A binder for this YafQ family toxin, from a type II toxin-antitoxin system of Lactobacillales, faces a chemically mixed surface. Aromatic and aliphatic side chains lie among charged ones, across helices, a strand and loops, and covering the greasy parts risks cutting their polar neighbours off from water.

Target sequence: MNKIRFTSAFKRDYKRYKKKHYPMTKIDKAICLIASEEIDILINQYRLHNLKGEWQGYKELHVDGDTLIIYIDQKGIVTLTRLGTHDQLF

Starting nanobody (VHH): QVQLVESGGGLVQAGGSLRLSCAASGFILSRYPVAWFRRAPGKEREFVAAILARGNTTFYTDSVKGRFTISRDHAKNTVSLQMNSLRPEDTAVYYCATLSLITWEQYWGQGTRVTVSA

Predicted starting complex, target first:
Amino acid sequence: MNKIRFTSAFKRDYKRYKKKHYPMTKIDKAICLIASEEIDILINQYRLHNLKGEWQGYKELHVDGDTLIIYIDQKGIVTLTRLGTHDQLF
Amino acid sequence: QVQLVESGGGLVQAGGSLRLSCAASGFILSRYPVAWFRRAPGKEREFVAAILARGNTTFYTDSVKGRFTISRDHAKNTVSLQMNSLRPEDTAVYYCATLSLITWEQYWGQGTRVTVSA
């Protein structure tokens, strides 16, 4: 398992979802799968893929149809970077 | 200071069973996801099983599905891993871990050794 870090932006995004009573179990499960390196589950069930352009090197997954997590894995250090909708993050 | 302590490891013959326990001091485990990881000699640490906070949602790596069960005991503030039908390839040091989504910190236990003999 990789070391997990969170950006200040991710922490704010997470708290925003909690305040609006989003079912946080969905987000927490996705975070745990990332931390556990369950890549096959993330690809097959969360549509994990690599981002391009200004987000080159980052990965995106879909918690549900509208909610995304963006993170980067650099030499075993995983940094959870953003949580939000496509319109909020792009 | 938050501490996690694993117990229940030991030597067992193939086909046997062990029950591992992860106890916490300094916080209430039921508020956090808890996972078990293992490291076999000469290999990288790998995921085994997890249980999410305040729920019964569990997930397992494929090689242990149907043989291992993760569960919580809220009264004892513990998480357990029941390991049945053990195989020699289950031999490893088993670690429990949690990730606080309140303090944004990872916590690991020191591990408990499981040896499964043929």

All structures and effects on binding here are computed, not measured, and reflect how a predictive model judges the interface. Residues are numbered sequentially along each chain. Every change is to the binder, and each mutant is built from and compared with the template, the best design so far.

In CDR3, W104 rests against target F6, F10, K11 and Y14, while Q106 touches target I4 and hydrogen-bonds to its backbone. What does W104->L + Q106->Y do?

Result: Predicted binding is far weaker. The mutant cannot be placed reliably on the target, and the effects of the two changes cannot be separated.

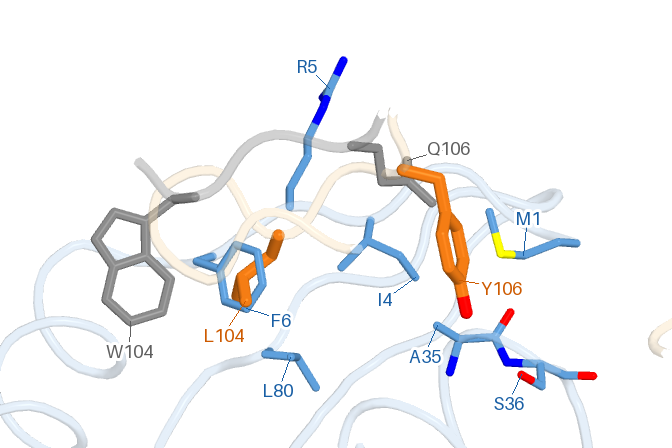
W104->L + Q106->Y laid onto the template's pose near target I4 and F6, with old side chains gray, new ones orange and target residues blue. Each close-up shows one of several predicted models, with close polar atoms joined by dashes; the text follows the consensus of the predictions, so the two can differ.

What if W104->Q alone replaces the ring that meets target F6, F10, K11 and Y14?

Result: The mutant ranks far lower, again without a dependable pose. An amide probably cannot replace the broad indole face on this largely aromatic patch.

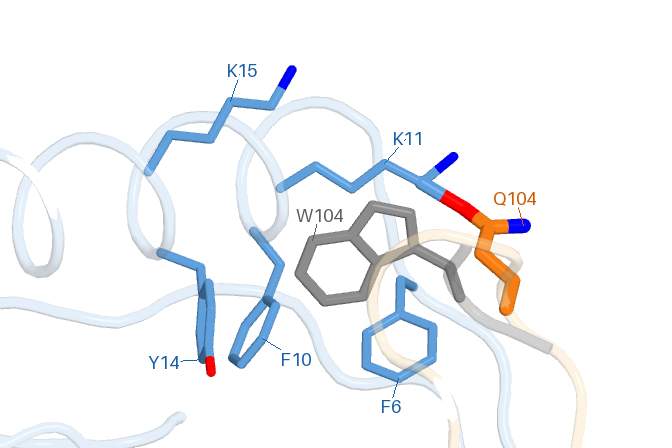
W104->Q beside target F6, F10, K11 and Y14.

L52 in CDR2 lies against the target helix at K29 and C32. How does L52->Y fare?

Result: Predicted affinity decreases. Tyrosine keeps target C32 but loses K29, although binder F59 gains target I41. The rigid ring may follow the helix less well than leucine.

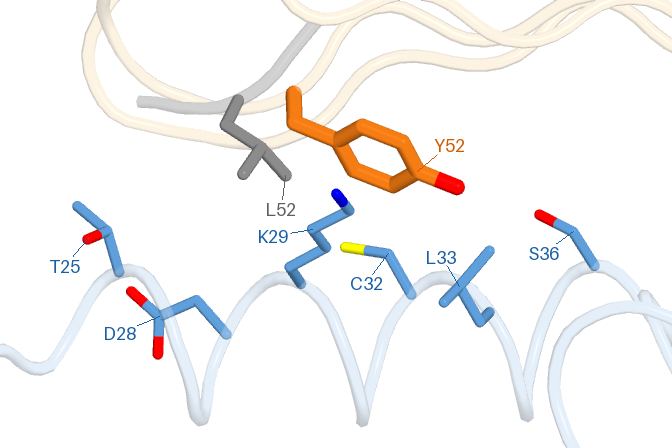
L52->Y near target K29 and C32.

P33 in CDR1 touches target C32. What follows from P33->F?

Result: The mutant is predicted to bind better and becomes the template. F33 keeps target C32 and reaches M1, which binder A97 and L99 now also touch. A larger nonpolar side chain plausibly fills this space more fully.

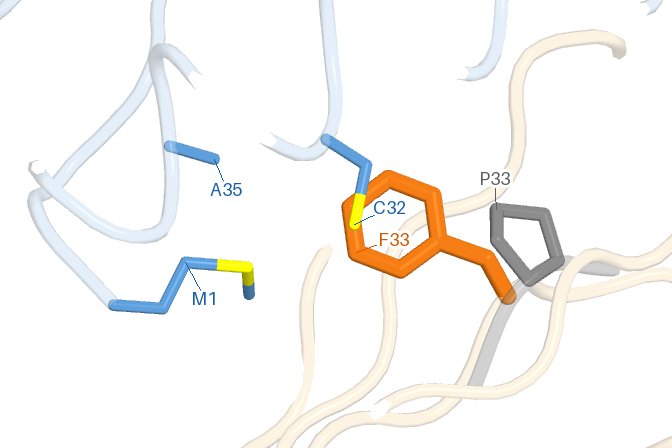
P33->F with target M1 and C32.

L99 in CDR3 contacts target M1 and F6. What is the effect of L99->Y?

Result: Predicted binding is weaker. Tyrosine keeps target M1 but trades F6 for I4 and A35, and binder F33 loses M1. The bigger side chain seems to be displaced from a useful seat on F6.

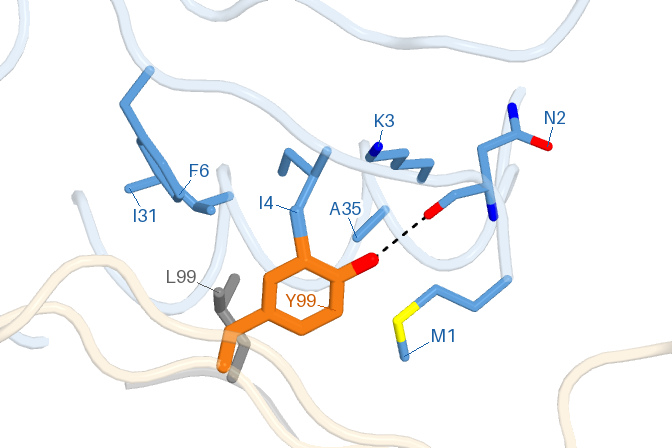
L99->Y among target M1, I4, F6 and A35.

W104 now covers target F6, K11 and Y14, and Q106 still bonds to the backbone of target I4. How does W104->E + Q106->I rank?

Result: It ranks far worse, and no trustworthy pose emerges. Removing both the aromatic face and the bonding amide is a likely cause, though their shares are unknown.

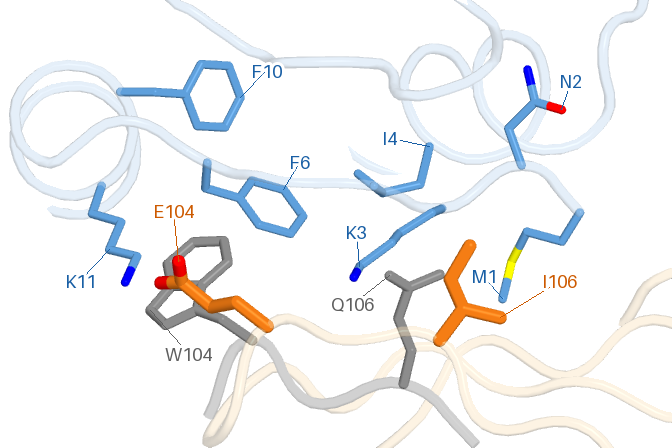
W104->E + Q106->I laid onto the template's pose near target I4, F6 and K11.

In CDR3, A97 touches target M1, and L101 sits among target F6, D28 and I31. What happens with A97->V + L101->Q?

Result: The mutant is predicted to bind worse. V97 retains target M1, which binder F33 and L99 lose, and Q101 touches only target Y14. A polar group probably suits the leucine's site poorly, but valine may contribute.

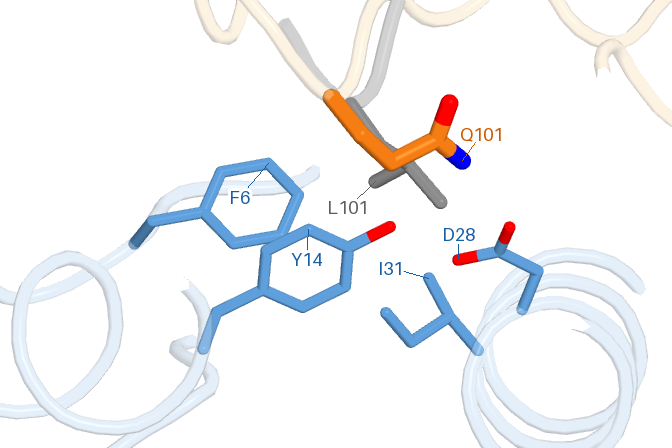
L101->Q among target F6, Y14, D28 and I31.

I102 in CDR3 has no consistent contact with the target. Does I102->E matter?

Result: Predicted affinity increases, and E102 joins the template. It only grazes target K18, so direct contact explains little. Attraction to that lysine, or placing a charge where a greasy group was exposed, may help.

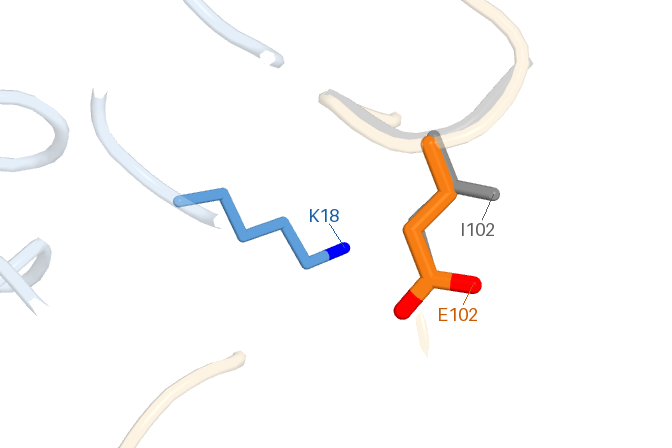
I102->E near target K18.

F33 rests on target C32, while R54 in CDR2 lies near the likewise positive target K18. What comes of F33->L + R54->S?

Result: The mutant ranks higher, and both changes are carried forward. Binder L33 keeps target C32, and S54 hydrogen-bonds to target D28. Binder F59 gains target K29, while L52 loses target C32. Exchanging repulsion for a hydrogen bond is a plausible reason, but neither change is tested alone.

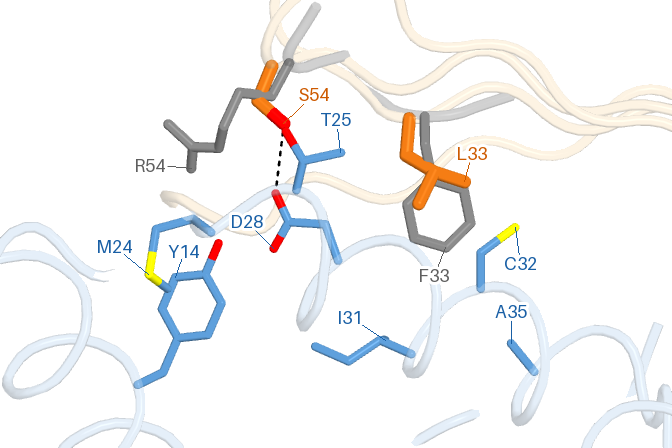
F33->L + R54->S with target D28 and C32.

Q106 touches the target strand at I4 and bonds to its backbone. What does Q106->W bring?

Result: Predicted affinity decreases sharply. Tryptophan contacts target I4 and A35 without the hydrogen bond. Despite some new contacts elsewhere, binder S54, A97 and L101 lose target D28, M1 and F6 respectively, suggesting that the whole binder shifts.

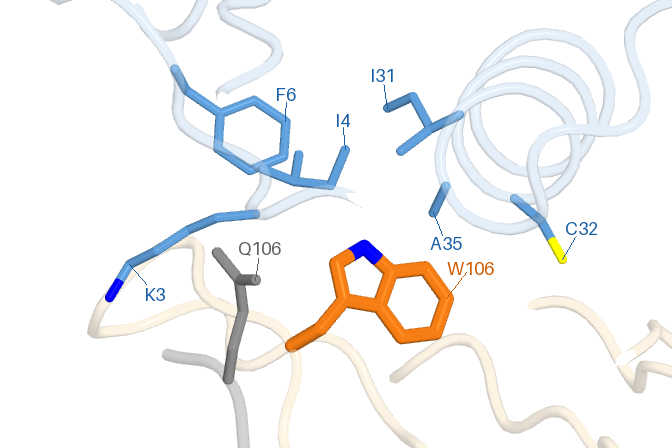
Q106->W beside target I4 and A35.

How does a smaller ring, Q106->F, compare with the glutamine bonded to target I4?

Result: The mutant ranks lower than the template. Phenylalanine lies against target M1 and I4, but this packing apparently does not repay the lost backbone bond.

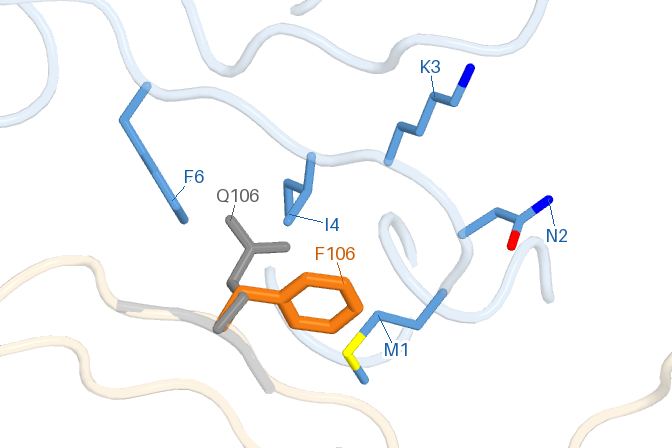
Q106->F beside target M1 and I4.

T57 in CDR2 touches target T25, and W104 covers target F6, K11 and Y14. What is expected of T57->S + W104->D?

Result: Predicted binding is weaker. S57 only brushes target T25, while D104 contacts target R5 and F6 and bonds to the F6 backbone. Binder L99 and L101 both lose F6. New polar links, including a salt bridge from E102 to target K18, may partly offset the lost packing.

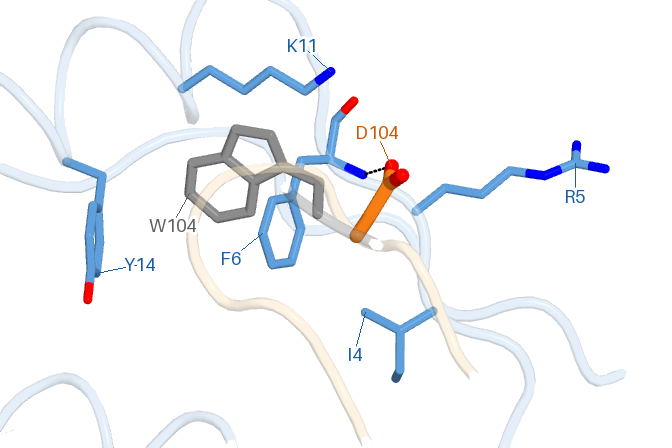
W104->D near target R5, F6, K11 and Y14.

F59 in CDR2 spans target K29, C32 and L33, and L101 nestles among target F6, Y14, D28 and I31. Where does F59->S + L101->R rank?

Result: It ranks far lower, with no reliable placement on the target. Making two hydrophobic contact points polar at once probably removes too much packing.

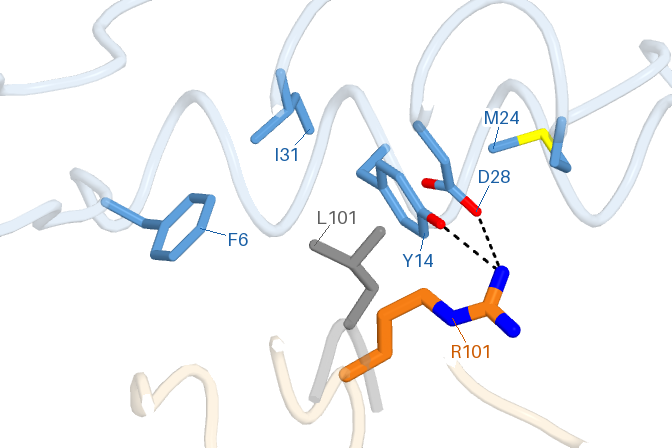
L101->R with target F6, Y14, D28 and I31.

Leucine is close to glutamine in size. What does Q106->L do where the amide bonds to target I4?

Result: The mutant is predicted to bind much worse. L106 makes no lasting contact, and binder S54, A97 and L101 again lose target D28, M1 and F6. Together with the aromatic mutants, this points to the hydrogen bond as what the position needs.

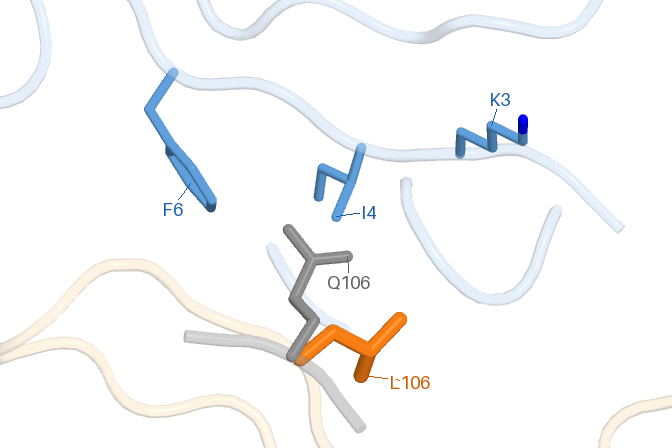
Q106->L near target K3, I4 and F6.

S54 bonds to target D28, and L101 contacts target F6, Y14, D28 and I31. How does S54->H + L101->K turn out?

Result: Predicted binding is much weaker. H54 finds no steady partner, while K101 keeps target Y14 and forms a salt bridge with D28 but loses F6 and I31. The ion pair seems too little to replace the lost packing and serine bond.

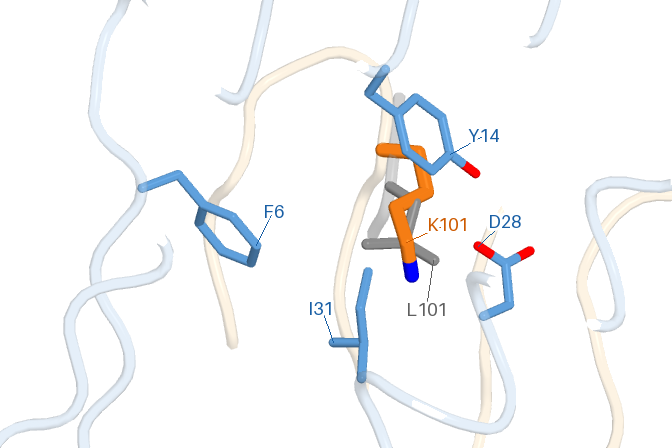
L101->K among target F6, Y14, D28 and I31.

With T57 on target T25 and L101 amid target F6, Y14, D28 and I31, what follows from T57->F + L101->P?

Result: Predicted affinity decreases greatly. F57 still meets target T25, but P101 retains only target Y14, and the bond from S54 to target D28 disappears. Proline may be too short or may bend CDR3, though its effect is not isolated.

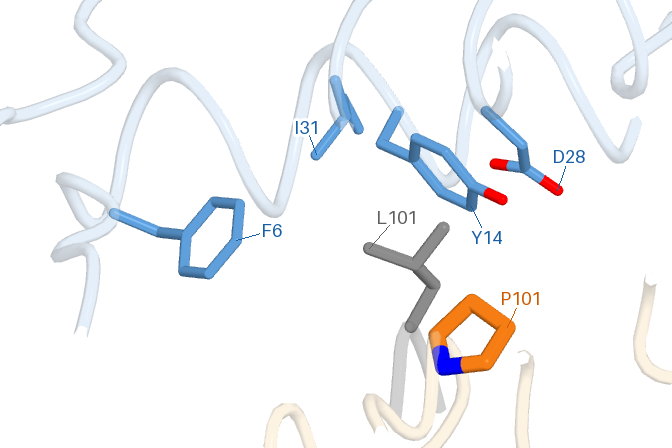
L101->P beside target F6, Y14, D28 and I31.

Binder L33 leans on target C32. What does L33->M do?

Result: The mutant ranks about the same, and the template keeps leucine. Methionine touches target D28 as well as C32 without evident benefit, suggesting some latitude among sizeable nonpolar side chains.

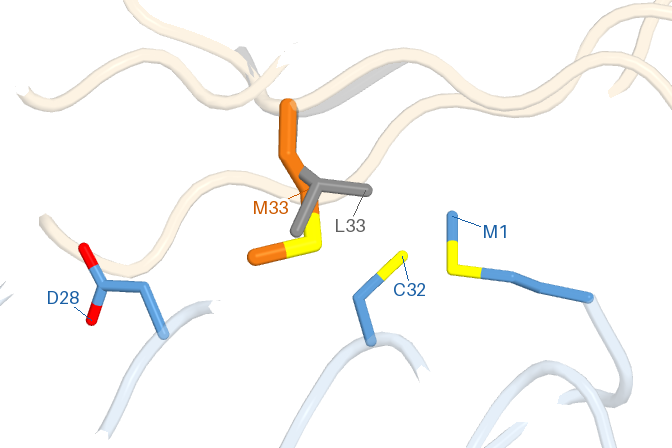
L33->M with target D28 and C32.

Binder L33 meets target C32, and L101 meets target F6, Y14, D28 and I31. What if both become charged, in L33->D + L101->R?

Result: The mutant ranks far worse. D33 sits near the like charge of target D28, R101 merely skims target Y14 and D28, and S54 loses its hydrogen bond. Repulsion and lost packing probably both contribute.

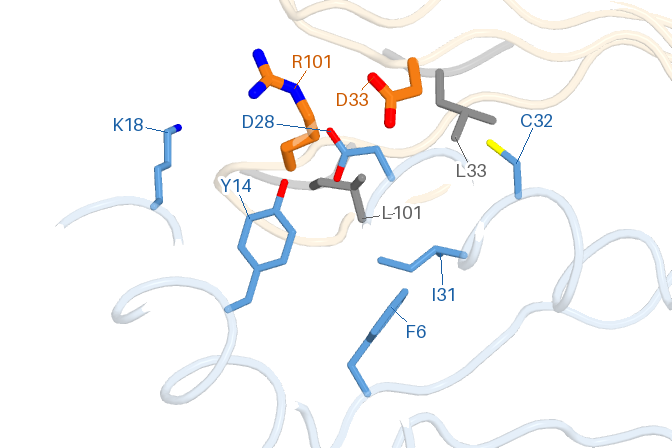
L33->D + L101->R near target Y14, D28 and C32.

How does L101->W, a larger hydrophobe, fare in the leucine's place among target F6, Y14, D28 and I31?

Result: Predicted binding is far weaker. Tryptophan touches the same residues, but S54 loses its bond to target D28 and A97 leaves target M1. The extra bulk may push neighbouring parts of the interface apart.

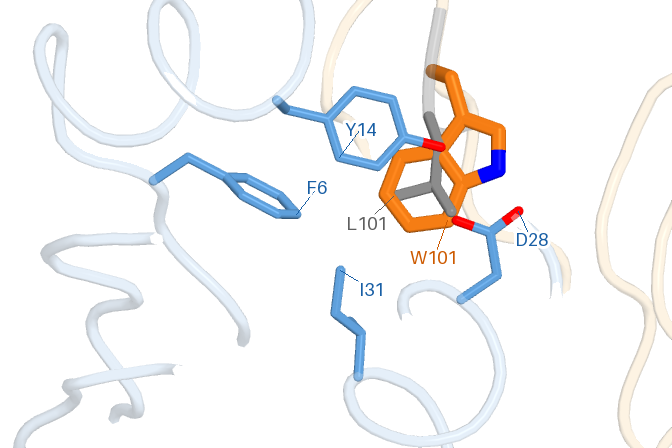
L101->W among target F6, Y14, D28 and I31.

The best design of the series carries P33->L + R54->S + I102->E. It ranks far higher than the start, and its interface is predicted with confidence.

Final sequence: QVQLVESGGGLVQAGGSLRLSCAASGFILSRYLVAWFRRAPGKEREFVAAILASGNTTFYTDSVKGRFTISRDHAKNTVSLQMNSLRPEDTAVYYCATLSLETWEQYWGQGTRVTVSA

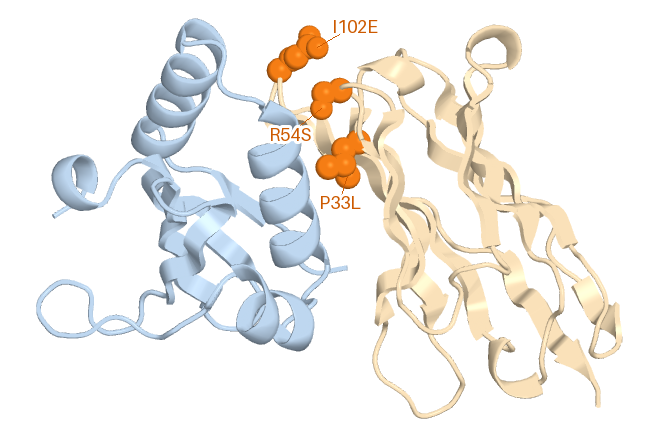
The final complex, with the target pale blue, the binder pale orange and side chains that differ from the start as orange spheres.

The predictions favor a binder whose CDR3 supplies a broad aromatic face at W104 for target F6, K11 and Y14, a medium aliphatic side chain at L101 among target F6, Y14, D28 and I31, and an amide at Q106 for the backbone of target I4. Leucine is preferred to tyrosine at binder positions 52 and 99. Along the target helix bearing C32, the favored design keeps F59 and has leucine at position 33, where methionine does about as well. Glutamate is favored at 102, near target K18, and serine appears to suit 54, beside target D28, although the evidence at 54 and 59 comes only from paired changes.

The predictions argue against removing the ring at 104, exchanging the amide at 106 for a hydrophobe, or putting a bulky ring at 101. Less directly, they also disfavor polar, charged or proline residues at 101, and like charges near target K18 or D28.